# Mutations in a nanobody facing a proline-rich surface of a bacterial CHRD domain-containing protein

## Target surface and starting design

The nanobody covered a patch of a bacterial CHRD domain-containing protein made largely of proline-rich loops, with two histidines from β-strands at its edge. Such a surface is mostly nonpolar, but its exposed backbone also offers hydrogen-bonding groups. No laboratory measurement was made: a structure prediction model supplied the structures, and its rating of each interface decided every outcome.

Target sequence: MPRAPHTLEEVMSRRLRIVALSAAAAGATGLIALPNALAADGGRPITVEMTGAAERPGPGDPDGSGTASFRINPGQGRVCYTLTVQNIAPATAAHVHRAPTTLAGPVVIPLDPPTSGTSSGCADVTRALAKELIQSPGDFYINVHNAPFPPGAVRAQLG

Starting nanobody sequence: QVQLVESGGGLVQAGGSLRLSCAASGFTSNNKVMRWYRQAPGKEREWVAAIDVKSGSTYYADSVKGRFTISRDNAKNTVYLQMNSLKPEDTAVYYCNVLELIAEWDADEYWGQGTQVTVSA

In silico complex, binder last:
Amino acid sequence: MPRAPHTLEEVMSRRLRIVALSAAAAGATGLIALPNALAADGGRPITVEMTGAAERPGPGDPDGSGTASFRINPGQGRVCYTLTVQNIAPATAAHVHRAPTTLAGPVVIPLDPPTSGTSSGCADVTRALAKELIQSPGDFYINVHNAPFPPGAVRAQLG
Amino acid sequence: QVQLVESGGGLVQAGGSLRLSCAASGFTSNNKVMRWYRQAPGKEREWVAAIDVKSGSTYYADSVKGRFTISRDNAKNTVYLQMNSLKPEDTAVYYCNVLELIAEWDADEYWGQGTQVTVSA
């Protein structure tokens, strides 16, 4: 096994390769009959699946998984979310960070951690950040931290 | 130069015990999480246990909870994994791993070279 990388672009080499996971769950038929409640919430929806393998510096928790659902309203500068996680030690923090898939980056939105497995809420952000999240979601990721994985237990890019 | 050296692996019969050690050197702070992973043949590497070196808090994967204990000796910069009630399913290469926190949510990660544990039926 290689030692710790100081440049993050090499992190993907551990597991054999690679399963890129980009997207697309089947539930991404997009149009998923939006639950009736979502039509009332406003904002642009994004839903992503978090894994430990996606974390940098990584990997995070190889047993961990989760889902992050967002509604992003750039006109109001508001991001509402629901986070659900499984098979990780209790979460201590959750964030949206700015970085591409291969790197870690700074926190841009603190979120309530899903300490008991689920959390939801809304954050106020600048309108510019909310617009950026919609226009360039691949420059951002959601993750969930816990004590055994302080840089992050599970992660997903927003785009 | 950071180094992690594992020792204590070996062959043991089911129901037996082993104690693994990981001696760490070259770190510049106590702000570290030291962890054990294992990898059985043909399987993905699996997290086993962690200890926050500063606070002493410990964490375990469900598969080992109650049987394994992680502990530390900060004076020796060493972490131990006491493995009791071993089962053939515990057979794996065991790796020491350290996250050295360099910012609140960022760390450098280091791996040892591994020590083999084999549990015979």

Residues are numbered sequentially along each chain, not by an antibody scheme. In the starting model, binder residue R35 in CDR1 hydrogen-bonded through its side chain to the backbone of target P148 and packed against F149. V33 (CDR1) rested on P148 and P150, and A50 and Y59 (CDR2) lay against P148, with Y59 also reaching A147. Framework W47 covered P62, P148 and F149. In CDR3, L99 met P151, L101 met P150, and W105 sat against A93, H95 and H145.

## Trial 1: L99W

The mutation L99W replaced a CDR3 leucine that packed on target P151 with a much larger aromatic residue. In our computational screen, L99W was predicted to weaken binding, so the start remained the best design so far. The model gave no reliable placement for W99, and its contacts could not be read. The bulk of tryptophan may have been too much for a site that leucine filled.

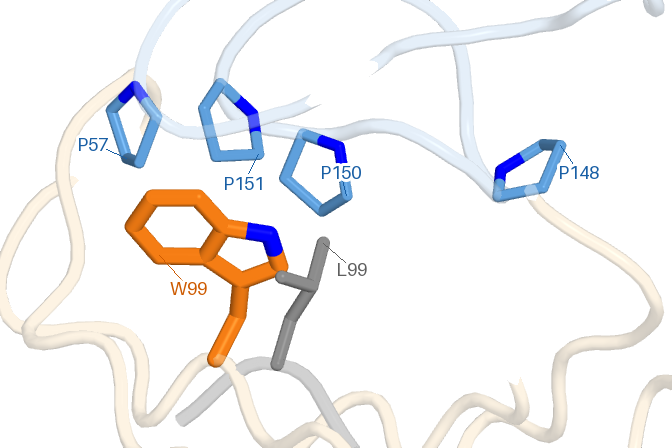
L99W in CDR3, with the old side chain in gray, the new one in orange and target residues P57, P148, P150 and P151 in blue. Throughout, dashed lines are the polar contacts of just the one model drawn; the description keeps to bonds found in a majority of the models.

## Trial 2: L99M, A107T and E109L

Three CDR3 mutations were made together. L99 packed on target P151, A107 lightly approached P57 and P151, and E109 lay at the margin of G58 and P59. Predicted engagement of the target by the L99M, A107T, E109L variant waned sharply, and the start was kept. None of the three new side chains could be placed with confidence. Because they were changed together, the loss could not be assigned to any one of them.

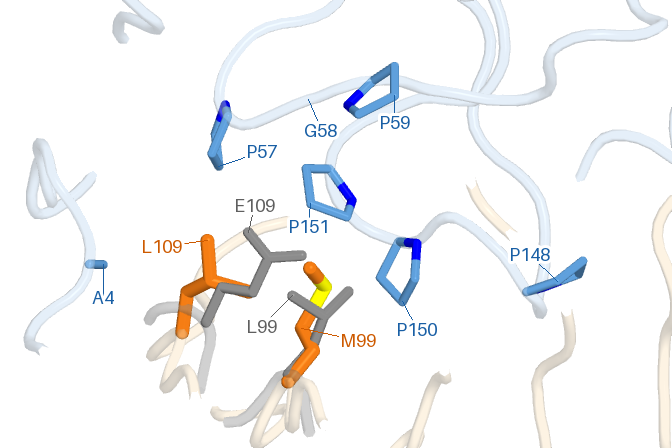
L99M and E109L in CDR3, shown with target residues including P57, G58, P59 and P151.

## Trial 3: L101E

L101, also in CDR3, packed on target P150. The mutation L101E exchanged its nonpolar side chain for a negatively charged one. Relative to the best design so far, L101E was predicted to bind much worse, and the start was retained. No dependable position emerged for E101. A likely reason is that a charged group gains little from a nonpolar proline and pays a cost for giving up water.

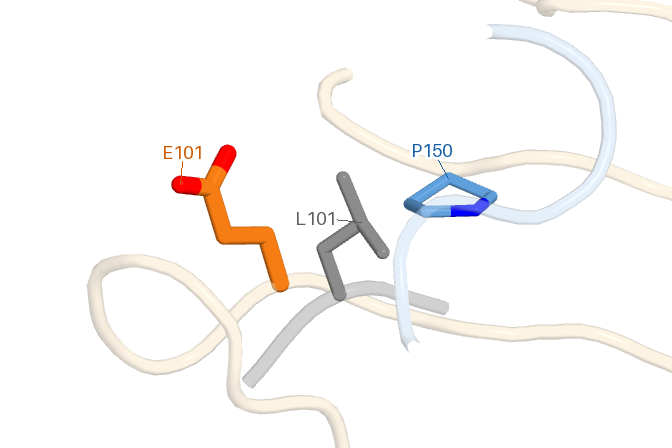
L101E in CDR3, shown with target residue P150.

## Trial 4: A107V

A107 sat near the end of CDR3, only lightly touching target P57 and P151. The mutation A107V kept the position nonpolar but enlarged the side chain. In our computational screen, A107V was predicted to strengthen binding by a large margin, and it became the best design so far. V107 now packed on P151, plausibly because valine offers more nonpolar surface than alanine. Elsewhere, the Y37 side chain gained a hydrogen bond to the backbone of P59, and the backbone of binder D62 gained one to target D63, although these two acidic residues also sat close together. R35 lost its packing on F149 but kept its hydrogen bond to P148.

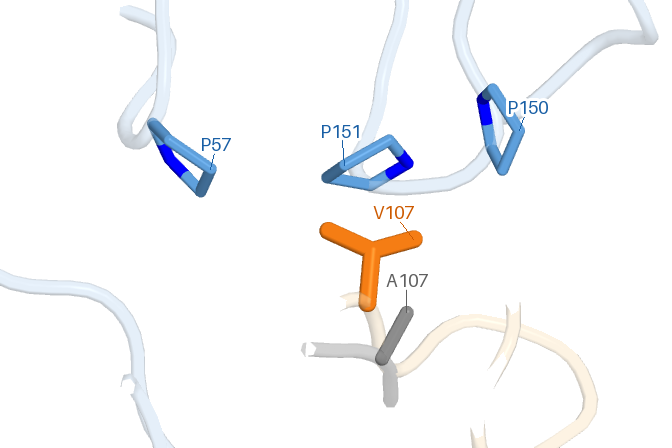
A107V in CDR3, shown with target residues P57, P150 and P151.

## Trial 5: Y59V

In the best design so far, Y59 in CDR2 packed on target A89, A147 and P148. The mutation Y59V replaced its aromatic ring with a small branched side chain. Predicted engagement of the target by the Y59V variant waned sharply, so the A107V design was kept. V59 had no trustworthy placement. Valine is nonpolar but much smaller than tyrosine, and probably could not cover the same three residues.

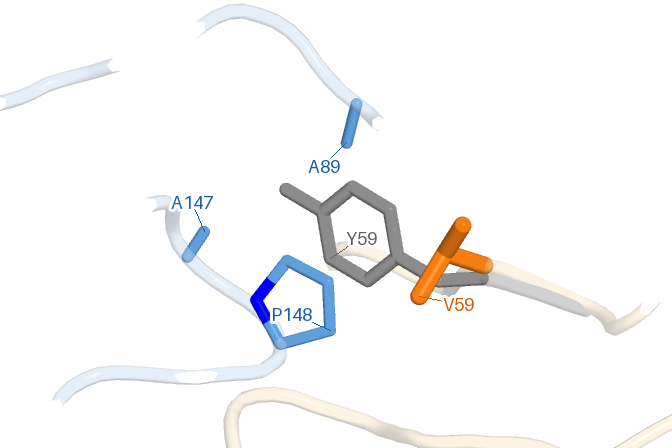
Y59V in CDR2, with the variant laid onto the earlier design's pose and target residues A89, A147 and P148 drawn.

## Trial 6: L101R

The mutation L101R returned to the leucine that packed on target P150, this time introducing a long, positively charged side chain. Relative to the best design so far, L101R was predicted to bind much worse, and it was not carried forward. R101 still packed on P150, but W47 lost its contact with D61. Contact with the proline was therefore not enough; as with glutamate at this position, the cost of placing a charge against a nonpolar surface may have contributed.

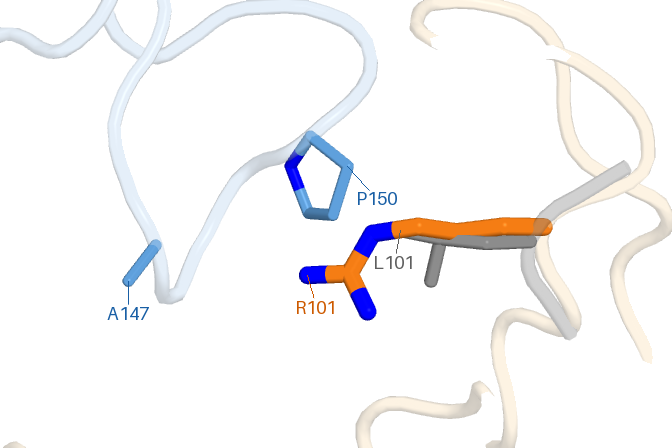
L101R in CDR3, shown with target residues A147 and P150.

## Trial 7: Y59R

The mutation Y59R replaced the CDR2 tyrosine, which packed on target A89, A147 and P148, with a long, flexible, charged residue. In our computational screen, Y59R was predicted to weaken binding severely, and the A107V design stayed in place. The model did not settle on a position for R59. Arginine has length but no aromatic ring, and its charge probably suited these nonpolar neighbors poorly.

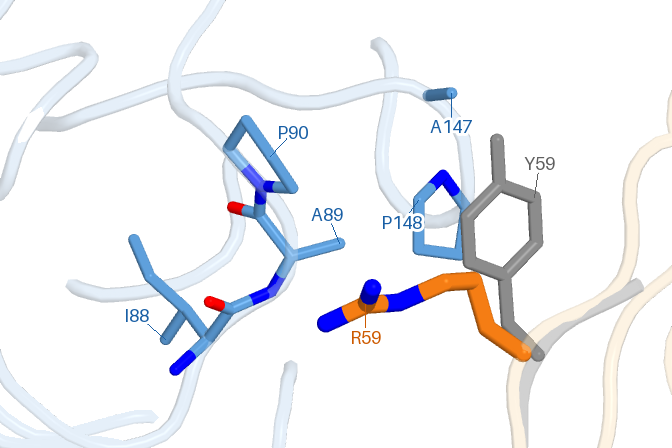
Y59R in CDR2, with the variant laid onto the earlier design's pose and target residues including A89, A147 and P148 drawn.

## Trial 8: R35H

The side chain of R35 in CDR1 hydrogen-bonded to the backbone of target P148. The mutation R35H substituted a shorter side chain that can also form hydrogen bonds. Predicted engagement of the target by the R35H variant waned sharply, leaving the best design so far unchanged. No reliable contacts could be read for H35. Histidine may have been too short to replace arginine's bond.

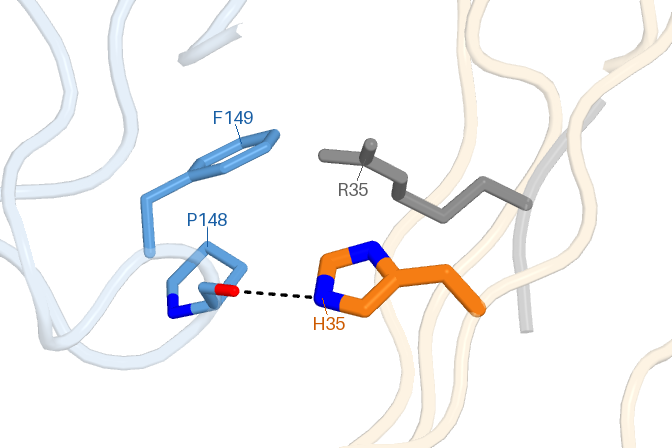
R35H in CDR1, shown with target residues P148 and F149.

## Trial 9: V33I, Y59V and D106S

This trial combined three mutations. V33 packed on target P148 and P150, Y59 packed on A89, A147 and P148, and D106 had no steady target contact. Relative to the best design so far, the V33I, Y59V, D106S variant was predicted to bind much worse, and it was set aside. None of the new residues was placed convincingly. Y59V alone had already been predicted to cause a large loss in this same background; what V33I and D106S added remained unknown.

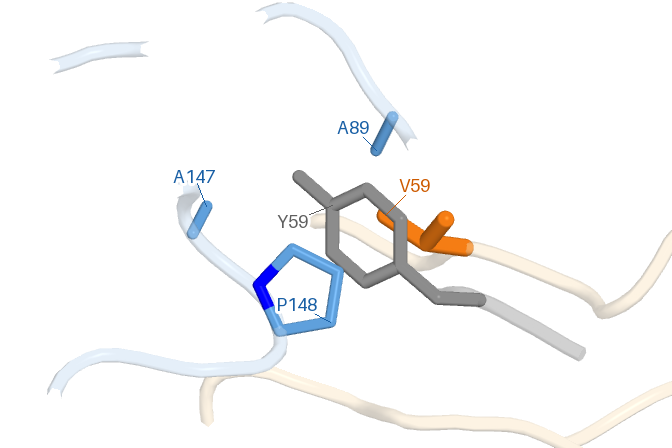
The Y59V position of the triple variant, shown with target residues A89, A147 and P148.

## Trial 10: R35P, Y59F and Y110F

Here R35, with its hydrogen bond to the backbone of target P148, became proline. Y59, packed on A89, A147 and P148, became phenylalanine, as did Y110, which had no steady target contact. In our computational screen, this combination was predicted to weaken binding severely, and the A107V design was kept. The replacements had no confident placement. Proline's side chain cannot make the hydrogen bond that arginine made, but the combination did not show whether that loss was decisive or whether Y59 needed its hydroxyl group.

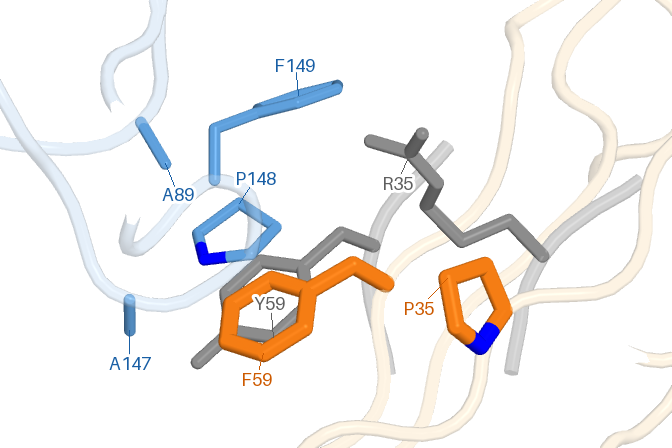
Y59F and R35P, shown with target residues A89, A147, P148 and F149.

## Trial 11: D108P

D108, late in CDR3, made no steady contact with the target. The mutation D108P introduced a residue whose ring restricts the backbone. Predicted engagement of the target by the D108P variant waned sharply, and it was not adopted. P108 also lacked a steady contact, but losses appeared elsewhere: the Y37 hydrogen bond to the backbone of P59, W47 packing on D61, and V107 packing on P151. Proline's rigidity may have disturbed the loop that supported these contacts.

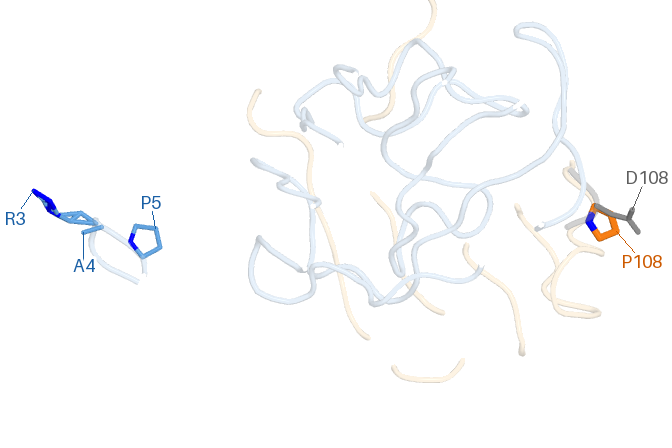
D108P in CDR3, shown with target residues R3, A4 and P5.

## Trial 12: A103R

A103, in the middle of CDR3, had no steady target contact. The mutation A103R gave it a long, positively charged side chain. Relative to the best design so far, A103R was predicted to bind better, and the design carrying both A103R and A107V took its place. R103 made no steady contact either, so the contacts did not explain the gain.

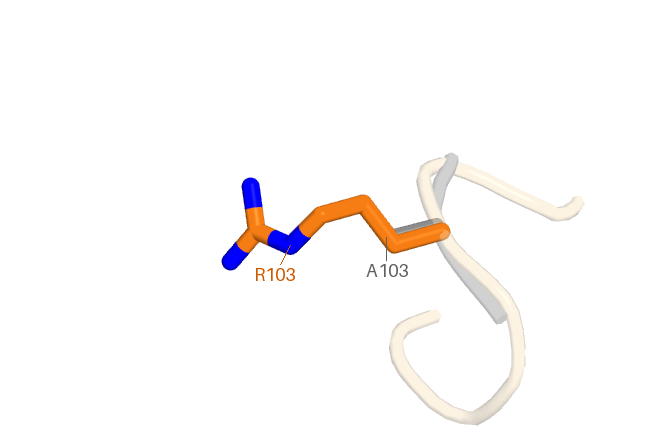
A103R in CDR3, with no target residue close enough to be drawn.

## Trial 13: E104T, D106E and V107A

Three more CDR3 mutations were made together. E104 lightly approached target P150, D106 had no steady contact, and V107 packed on P151; V107A restored the starting residue. In our computational screen, the combination was predicted to strengthen binding, and all three mutations were carried forward alongside A103R. T104 and E106 each lay only lightly against P150, while A107 had no steady contact. The binder also shifted on the target, and V33 lost P150 while W47 lost D61. These contacts did not explain the improvement, nor could it be credited to one mutation.

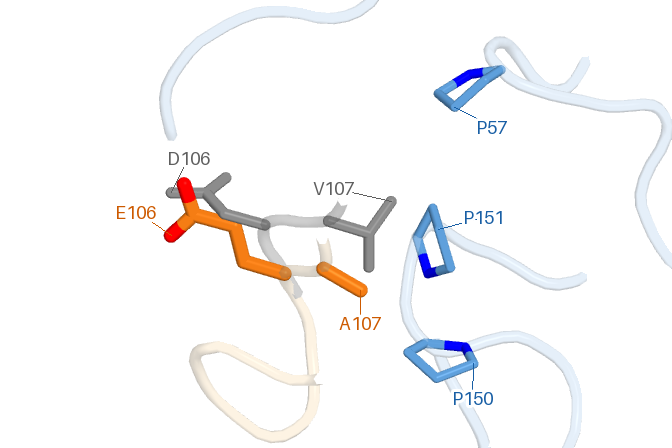
V107A and D106E in CDR3, shown with target residues P57, P150 and P151.

## Trial 14: Y59L

In the new background, Y59 still packed on target A89, A147 and P148. The mutation Y59L kept a nonpolar side chain but removed the aromatic ring. Predicted engagement of the target by the Y59L variant waned sharply, and the best design so far stood. L59 could not be placed reliably. Leucine is larger than valine, yet it too lacks the flat aromatic surface that probably suited this site.

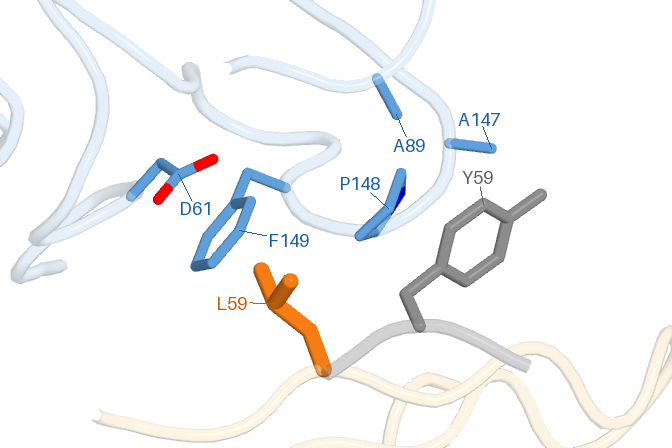
Y59L in CDR2, shown with target residues including A89, A147 and P148.

## Trial 15: Y59E

The mutation Y59E put a negative charge where tyrosine had packed on target A89, A147 and P148. Relative to the best design so far, Y59E was predicted to bind much worse, and it was not carried forward. E59 still touched A89 and P148 but not A147. The binder shifted: Y37 lost its hydrogen bond and packing at P59, and W47 lost P62, despite new contacts from V33 to P150, W47 to P148 and W105 to A104. Glutamate lacks tyrosine's ring and brings a charge that these nonpolar residues probably did not favor.

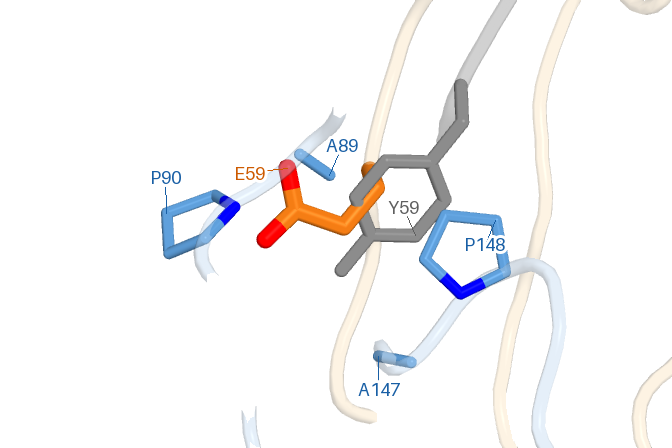
Y59E in CDR2, shown with target residues A89, P90, A147 and P148.

## Final design

The design from trial 13 was the overall best, with a large predicted gain over the start. It differed from the start by A103R, E104T and D106E, since position 107 had returned to alanine.

Final nanobody sequence: QVQLVESGGGLVQAGGSLRLSCAASGFTSNNKVMRWYRQAPGKEREWVAAIDVKSGSTYYADSVKGRFTISRDNAKNTVYLQMNSLKPEDTAVYYCNVLELIRTWEADEYWGQGTQVTVSA

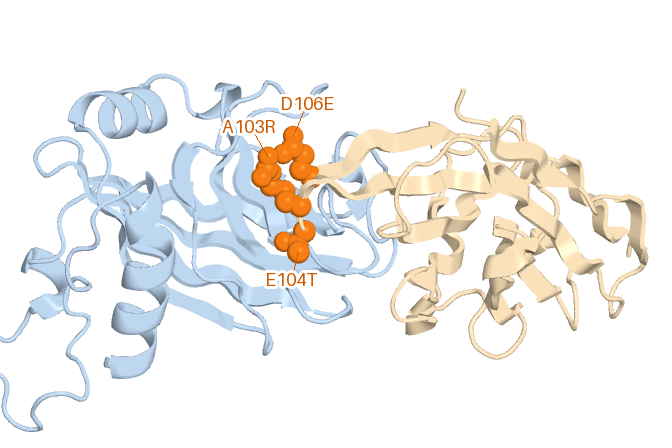
The whole final complex, with the target in pale blue, the binder in pale orange and the side chains that differ from the start as orange spheres.

## What this target wants from a binder

The predictions favored a mostly nonpolar binding face with a few well-placed hydrogen bonds. Y59 was the most thoroughly tested position: valine, leucine, arginine and glutamate were each predicted to be much worse, which favors an aromatic side chain against A89, A147 and P148. Phenylalanine was tried only in a combination, so the value of the hydroxyl group remained open.

At position 35, the predictions favored arginine, whose side chain bonded to the backbone of P148; histidine alone was much worse. At position 101, they favored leucine against P150 and disfavored either charge. Leucine also appeared to suit position 99, where tryptophan was worse, while methionine was never tested alone.

Elsewhere in CDR3, proline at 108 was best avoided, and arginine at 103 helped for reasons the contacts did not reveal. Position 107 depended on context: valine alone improved the start, yet alanine returned within a later combination that was also predicted to be better. In the final model, Y37 bonded to the backbone of P59, W47 packed on P62 and F149, and W105 packed on H95 and H145. None of these three was mutated, so their importance was inferred only from their contacts. Whether any of these designs binds in reality remains unknown.